# Refining a nanobody against a PemK/MazF family toxin

The target is a PemK/MazF family toxin from a type II toxin-antitoxin system of Lactobacillaceae. The site comprises its C-terminal helix and the loops nearby.

Target sequence: MVAPKQGDIIRIDAEPHAGREEGGHNPQSGNIQRPAIVISNNAYNQKTGLVICMPLTHDLKKDNRGLYYRLPDISSGLSGSVVTFQMPNYDFSGRNGKIVGHVSDKDLDNLLSKAYQILDKR

Starting nanobody sequence: QVQLQESGGGLVQAGGSLRLSCAASGSSIRYYEVGWYRQAPGKQREFVAISLVKDTNYAGSVKGRFTISRDNAKNTVYLQMNSLEPEDTAVYYCNVKTMFGEYWGQGTQVTVSA

Computed backbone of the complex, before any changes:
Amino acid sequence: MVAPKQGDIIRIDAEPHAGREEGGHNPQSGNIQRPAIVISNNAYNQKTGLVICMPLTHDLKKDNRGLYYRLPDISSGLSGSVVTFQMPNYDFSGRNGKIVGHVSDKDLDNLLSKAYQILDKR
Amino acid sequence: QVQLQESGGGLVQAGGSLRLSCAASGSSIRYYEVGWYRQAPGKQREFVAISLVKDTNYAGSVKGRFTISRDNAKNTVYLQMNSLEPEDTAVYYCNVKTMFGEYWGQGTQVTVSA
Repeated sequence: MVAPKQGDIIRIDAEPHAGREEGGHNPQSGNIQRPAIVISNNAYNQKTGLVICMPLTHDLKKDNRGLYYRLPDISSGLSGSVVTFQMPNYDFSGRNGKIVGHVSDKDLDNLLSKAYQILDKR
Repeated sequence: QVQLQESGGGLVQAGGSLRLSCAASGSSIRYYEVGWYRQAPGKQREFVAISLVKDTNYAGSVKGRFTISRDNAKNTVYLQMNSLEPEDTAVYYCNVKTMFGEYWGQGTQVTVSA
């Protein structure tokens, strides 16, 4: 059983979801796996079998620099906006997770900065 | 939410050095974009340097002479200014940008005499 690493790009079953949560529902083809970026560290992922991740959306949304982070086209062929204000905690194998790529160290550093700003105690 | 206080400005001769400090309170700046800007009399405020996590970027006019750094234990941002020129004369402002807002200090005067 291979646990994903921090910064891995994964596809994972995101249903069921509620409200504003990013899910995997596609009315044309049924449920599809949601691309996401693993932000939890390697020790956490290995020890728990879980991941904390930020969903990737294909919509190229532009807002204030704080809420969406545009991920450039990378070697995996994935692009879009990272939903940096959502950090679901998923059972990787239980949600049929697949590793499909990895973000740059620079992008990972920026995504982790967003996670920390949300959790900042002040 | 973030309060910023600059210090370390003053009068220095051309070719000299100064180190500016920016003490932050109200929140840790460890995870935020921090920067220095400056404004000379009669001119618009201009970018000097920024730091986000490990990344730094500098205005072309100061690259190689100025260095931005942080001390997370003191919640303080620094600007080391070397090889100062009269054209560096300005009020220098500390800036912190977050997902939820942007914060400025009151500024510290730097004057470089020929």

The target helix presents Lys106, Asn110, Ser113, Lys114, Tyr116, Gln117 and Ile118, followed by a tail from Asp120 to Arg122. Loop residues Asn64 to Leu67, Thr84 and Phe85, with strand residue Tyr69, complete the site. Numbering is sequential along each chain and follows no antibody scheme.

All structures and binding changes here come from a model's predictions, not from measurements. Each candidate is built on and compared with the best design so far, called the reference. The first reference is the starting nanobody, which the model cannot place reliably on the toxin.

1. With Ser27→Arg in CDR1 and Thr98→Ser in CDR3, the nanobody is predicted to bind better. It now takes a defined position, with Arg27 forming a salt bridge to target Asp120 and a hydrogen bond to the backbone of target Lys121. Ser98 only grazes target Arg65 and Gln117. The long, positive arginine seems the likelier contributor, though neither substitution is tested alone. Both carry forward.

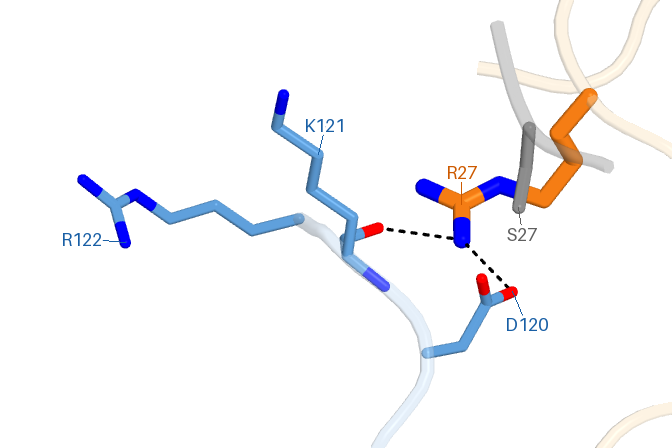
Ser27→Arg beside target Asp120, Lys121 and Arg122, with the old side chain gray, the new one orange and target residues blue. Dashes in these pictures mark polar contacts in a single prediction; the text counts only contacts that most of the models share.

2. Tyr31→Asn, Leu52→Pro and Phe100→Tyr, one in each CDR, give a candidate predicted to bind worse. In the reference, Tyr31 rests against target Ser113 and Tyr116, and Leu52 against target Asn110. The candidate has no reliable placement, so lost aromatic packing and a CDR2 distorted by proline are only possible explanations. The reference stays.

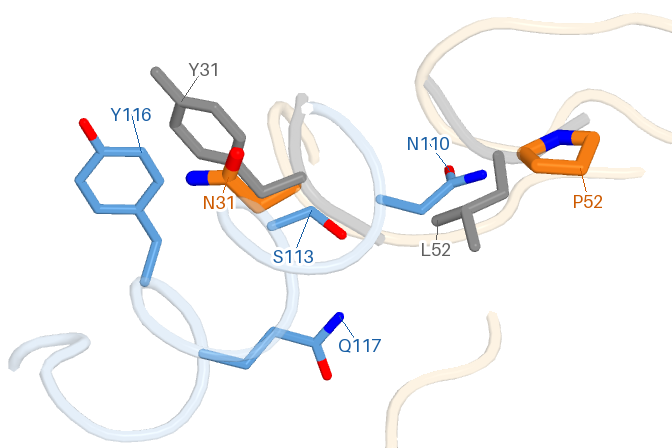
Tyr31→Asn and Leu52→Pro with target Asn110, Ser113, Tyr116 and Gln117.

3. The candidate carrying Tyr31→Phe, Tyr32→Asn and Phe100→Met is predicted to bind worse and is dropped. Tyr32 in CDR1 lies against target Gln117 and hydrogen-bonds to target Asp120. A small, polar asparagine may cover that surface poorly, but the new contacts are too uncertain to confirm this.

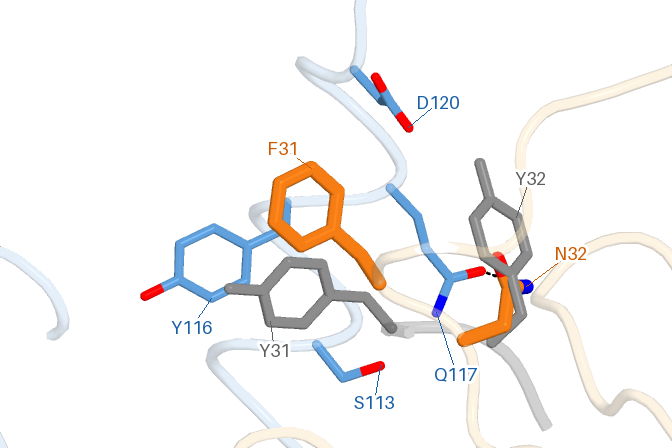
Tyr31→Phe and Tyr32→Asn with target Ser113, Tyr116, Gln117 and Asp120.

4. Tyr32→Leu and Asp55→Glu leave predicted binding about the same, and the reference stands. Leu32 still packs against target Gln117, and Glu55 in CDR2 keeps the salt bridge to target Lys106. Their predecessors' hydrogen bonds to target Asp120 and Asn110 disappear, as does the Arg27 salt bridge. The retained packing and charge may matter more than these polar links.

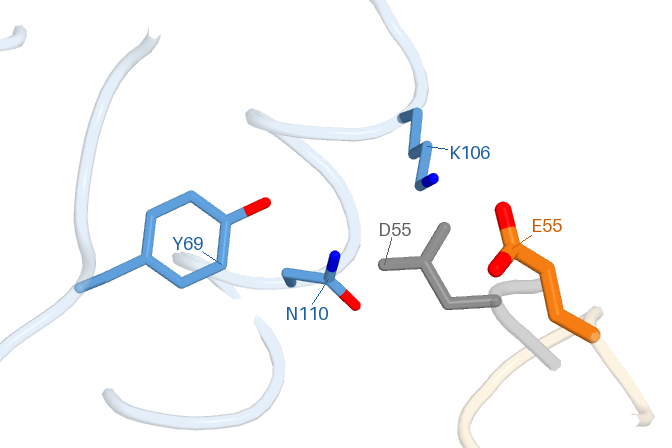
Asp55→Glu with target Tyr69, Lys106 and Asn110.

5. After Tyr32→Ser and Phe100→Val, the nanobody is predicted to bind far worse. Two rings are removed, one lying on target Gln117 and the other brushing target Arg65, Leu67, Gln117 and Ile118. The shorter side chains plausibly cannot reach these surfaces, although no dependable complex emerges. Neither is kept.

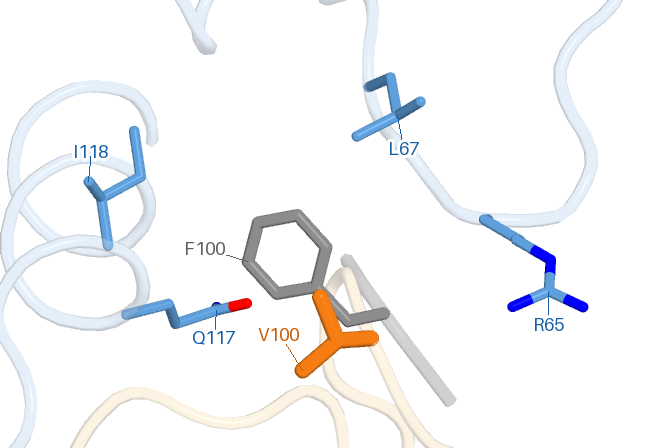
Phe100→Val, overlaid on the reference pose, with target Arg65, Leu67, Gln117 and Ile118.

6. Combining Arg27→His, Asp55→Gln and Met99→Trp yields a candidate predicted to bind far worse. It gives up the charges that pair with target Asp120 and Lys106. It also replaces a flexible CDR3 methionine nestled among target Leu67, Thr84, Phe85, Lys114, Gln117 and Ile118, where a rigid indole may not fit. The model cannot settle on a placement, and the reference remains.

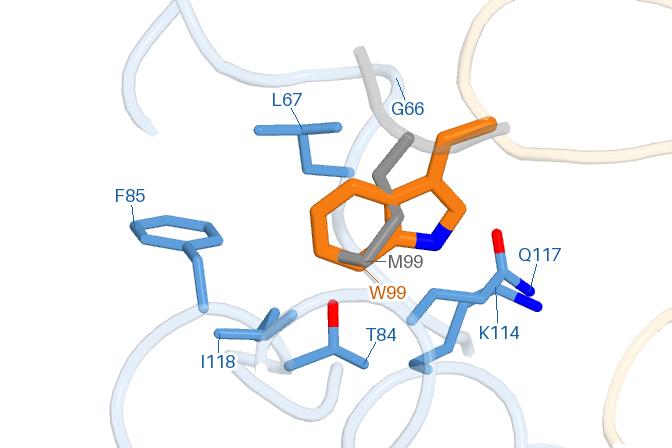
Met99→Trp among target Leu67, Thr84, Phe85, Lys114, Gln117 and Ile118.

7. With Ser98→Asp and Phe100→Ile, the nanobody is predicted to bind far worse, so both are discarded. The original residues touch the target only lightly and the candidate's position is uncertain, so contacts do not explain a loss this large. An altered CDR3 shape is one possibility.

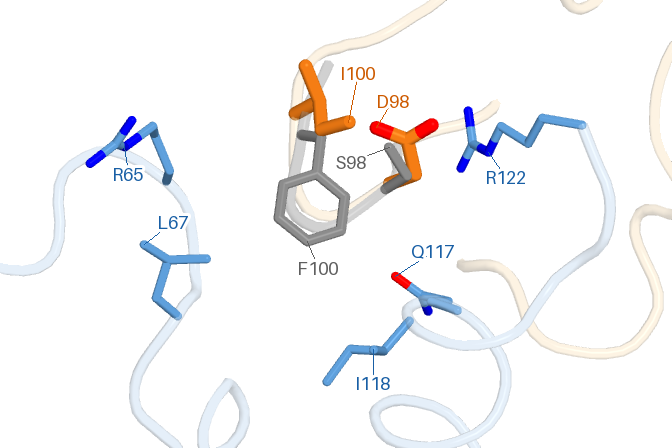
Phe100→Ile and Ser98→Asp with target Arg65, Leu67, Gln117, Ile118 and Arg122.

8. The candidate carrying Tyr31→Phe, Lys97→Arg and Glu102→Asp is predicted to bind better and becomes the reference. Phe31 keeps the tyrosine's contacts, suggesting that the hydroxyl is dispensable. In CDR3, Asp102 makes a salt bridge to target Arg65 that Glu102 lacked. Arg97 hydrogen-bonds to the backbone of target Asn64, though it sits near the like charge of target Arg65. The backbones of Ser98 and Gly101 now also bond to that target arginine, and Glu33 pairs with target Lys114. A better-seated CDR3 may underlie the gain.

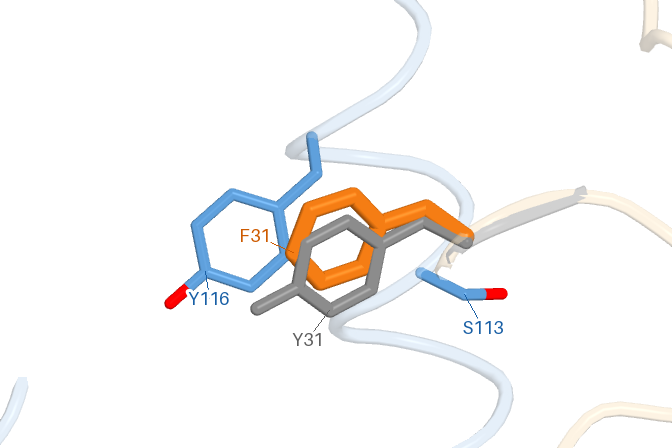
Tyr31→Phe with target Ser113 and Tyr116.

9. Ser28→Asn in CDR1, with Val53→Asp, Lys54→Gly and Asn57→Thr in CDR2, gives a candidate predicted to bind better. Whereas Val53 lay on target Ser113, Asp53 meets target Tyr69, bonds through its backbone to target Asn110 and forms a salt bridge with target Lys114. This may outweigh losing the Lys54 salt bridge to target Asp109 and the Phe31 packing on target Ser113. Asn28 barely reaches the toxin, and Thr57 makes no lasting contact. All four carry forward.

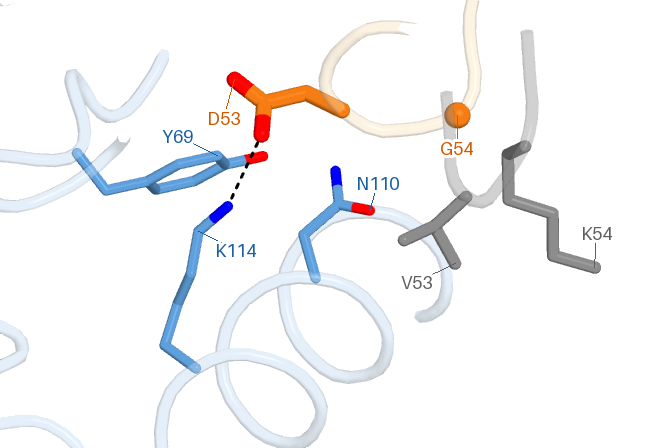
Val53→Asp and Lys54→Gly, with the old binder overlaid on the new pose, beside target Tyr69, Asn110 and Lys114.

10. After Asn28→Trp, Tyr32→Ser, Glu33→Tyr and Ser98→Asp, the nanobody is predicted to bind far worse. It has no trustworthy pose and is set aside. Serine again removes the bulk that position 32 lays against target Gln117. Both Ser32 and Asp98 appear in earlier losing candidates, which makes them suspects without isolating either.

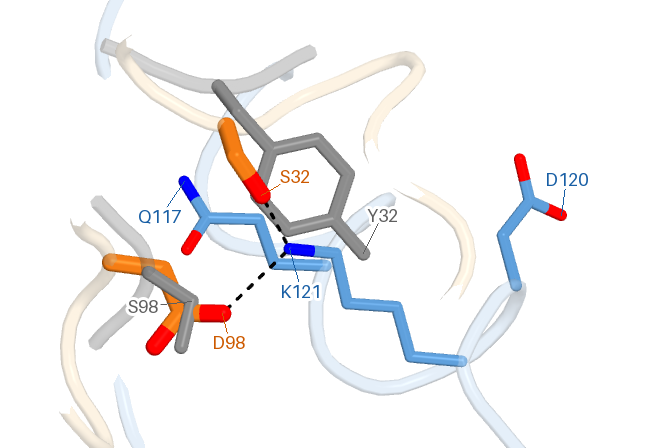
Ser98→Asp and Tyr32→Ser with target Gln117, Asp120 and Lys121.

11. Ser98→Leu with Gly101→Gln produces a candidate predicted to bind far worse. Both original residues hold target Arg65 through backbone hydrogen bonds. Glycine permits backbone angles that other residues disfavor, so replacing it may disturb CDR3, though the model offers no firm structure to check. The reference is unchanged.

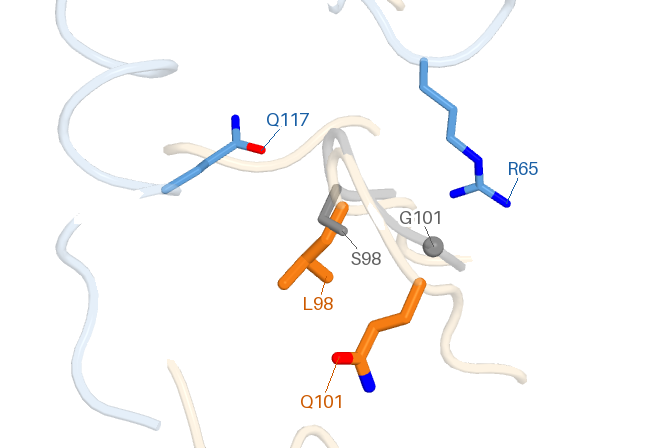
Ser98→Leu and Gly101→Gln with target Arg65 and Gln117.

12. With Glu33→Gly and Ser98→Trp, the nanobody is predicted to bind better. Trp98 keeps the backbone bond to target Arg65 and adds packing against target Gln117. Glu33 in CDR1 by now only grazes target Lys114, so little contact is sacrificed. Phe31 regains target Ser113 and Asp53 settles against target Asn110, while Phe100 leaves target Ile118. The broad indole may help, perhaps with room freed by glycine, and the pair enters the reference together.

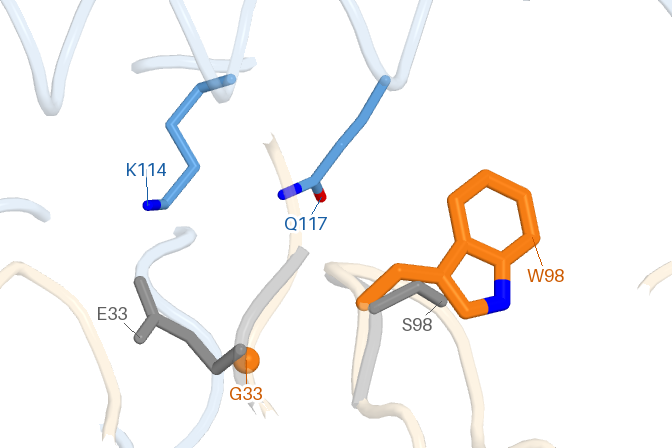
Ser98→Trp and Glu33→Gly with target Lys114 and Gln117.

13. Combining Phe31→Ile, Phe100→Leu and Asp102→Tyr yields a candidate predicted to bind far worse. Ile31 touches more target residues than Phe31, adding packing on Gln117 and Asp120, but CDR3 loosens. Target Arg65 loses both its salt bridge to position 102 and its bond to the Trp98 backbone. Leu100 scarcely reaches target Leu67, and Met99 slips off target Thr84. These losses probably dominate, and the reference stays.

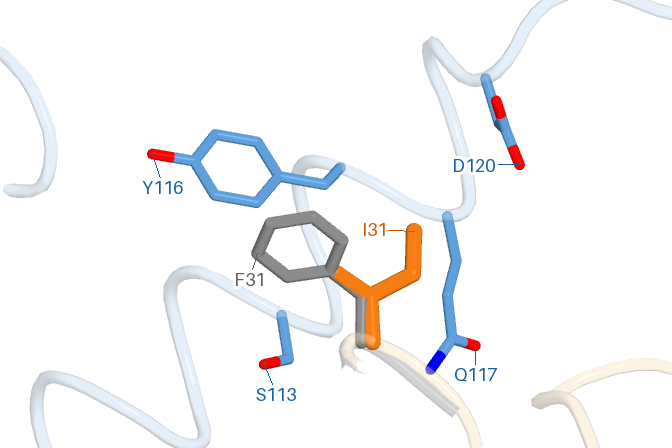
Phe31→Ile with target Ser113, Tyr116, Gln117 and Asp120.

14. The candidate carrying Met99→Ile and Gly101→Ser is predicted to bind worse and is not kept. Both positions retain their backbone bonds, but Ile99 packs only against target Leu67 and Ile118, suggesting that a shorter, branched chain underfills the methionine's pocket. Elsewhere, Trp98 gains a hydrogen bond to the backbone of target Gln117, while Arg27 loses its bond to target Lys121.

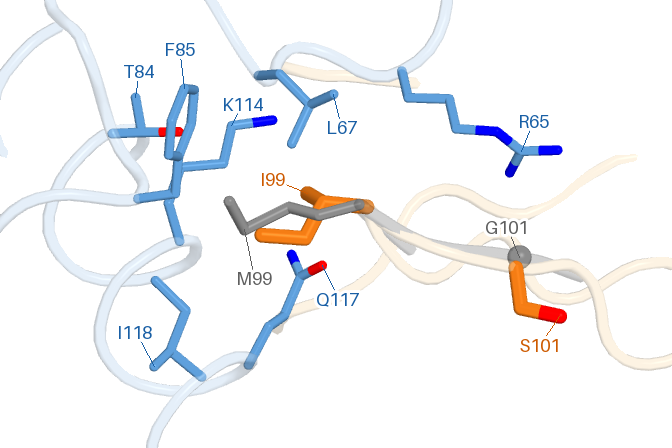
Met99→Ile and Gly101→Ser with target Arg65, Leu67, Thr84, Phe85 and Ile118.

15. After Phe31→Tyr, Asp55→Ser, Arg97→Asn and Met99→Ile, the nanobody is predicted to bind far worse. Removing Arg97 should ease repulsion from target Arg65, but any benefit may be swamped by losing the charge facing target Lys106 and the reach of Met99. The new contacts cannot be read reliably, and the reference holds.

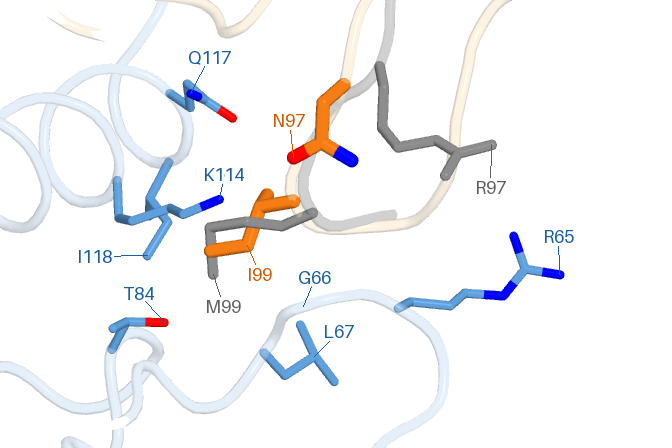
Met99→Ile and Arg97→Asn with target Arg65, Leu67, Thr84, Lys114 and Ile118.

16. Asp53→Leu and Met99→Tyr give a candidate predicted to bind far worse. Leucine cannot form the salt bridge to target Lys114, and tyrosine puts a stiff ring with a polar tip into a largely hydrophobic pocket. Either could explain why the model finds no convincing arrangement, and neither is retained.

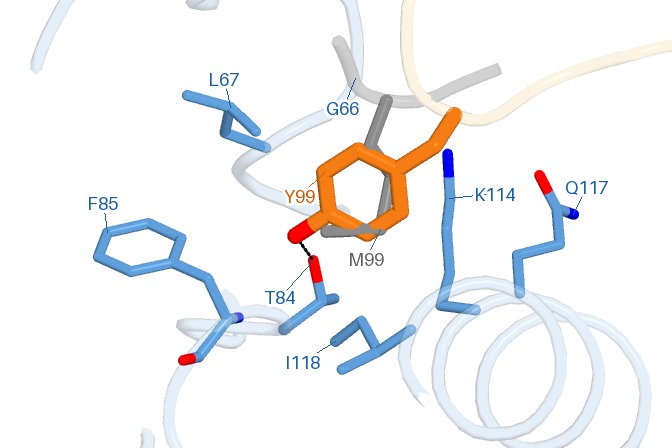
Met99→Tyr among target Leu67, Thr84, Phe85, Lys114, Gln117 and Ile118.

17. With Leu52→Phe and Gly54→Ser, the nanobody is predicted to bind about as well as the reference, which stays. Where the old CDR2 residues made only glancing contact, Phe52 lies against target Asn64 and Arg65, and Ser54 meets target Lys106 and hydrogen-bonds to target Asn110. The contacts do not explain why these additions bring no gain.

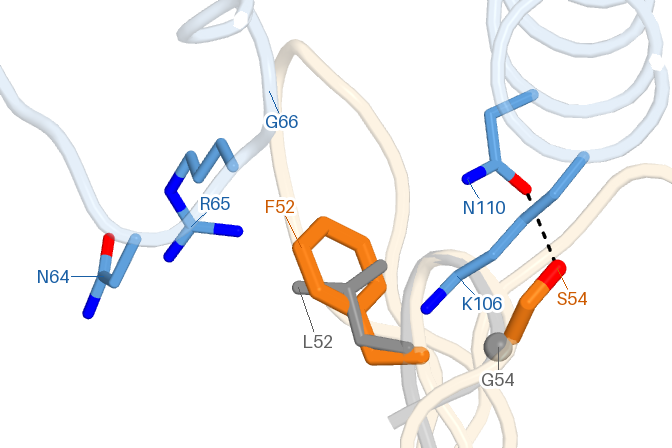
Leu52→Phe and Gly54→Ser with target Asn64, Arg65, Lys106 and Asn110.

The best design is candidate 12, which also carries the changes accumulated through candidates 1, 8 and 9. It is predicted to bind far better than the starting nanobody, with moderate confidence in the modelled interface.

Final nanobody sequence: QVQLQESGGGLVQAGGSLRLSCAASGRNIRFYGVGWYRQAPGKQREFVAISLDGDTTYAGSVKGRFTISRDNAKNTVYLQMNSLEPEDTAVYYCNVRWMFGDYWGQGTQVTVSA

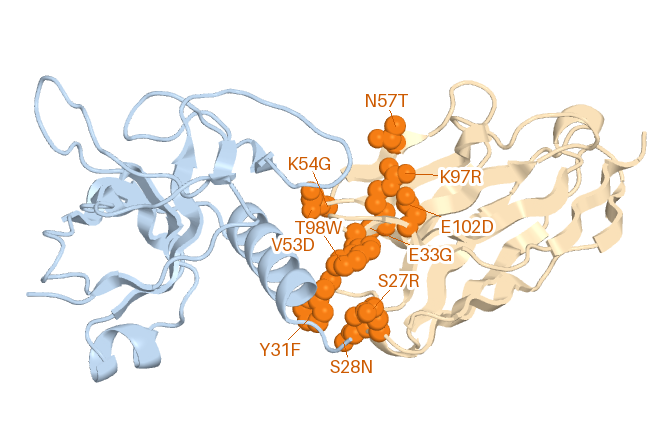
The final complex, with the target pale blue, the nanobody pale orange and side chains that differ from the start as orange spheres.

Against this toxin, the predictions favor a packed center ringed by complementary charges, although no substitution is tested alone. At the center, a long, flexible Met99 fills the pocket around target Leu67, Phe85 and Ile118. Aromatic residues surround it: Phe31 on target Ser113 and Tyr116, Tyr32 and Trp98 on target Gln117, and Phe100 on target Leu67. Leucine also appears tolerable at position 32.

Around the rim, the predictions favor acidic residues at binder positions 53, 55 and 102, facing target Lys114, Lys106 and Arg65 respectively. The backbones of Trp98 and Gly101 also hold target Arg65. Arg27 pairs with target Asp120, though that salt bridge seems less essential.

The changes to avoid in the binder, judging by the combinations predicted to bind worse, are rings or branching at 99, small polar residues at 32, aspartate at 98, nonaromatic residues at 100, replacement of Gly101 and removal of the acidic rim charges.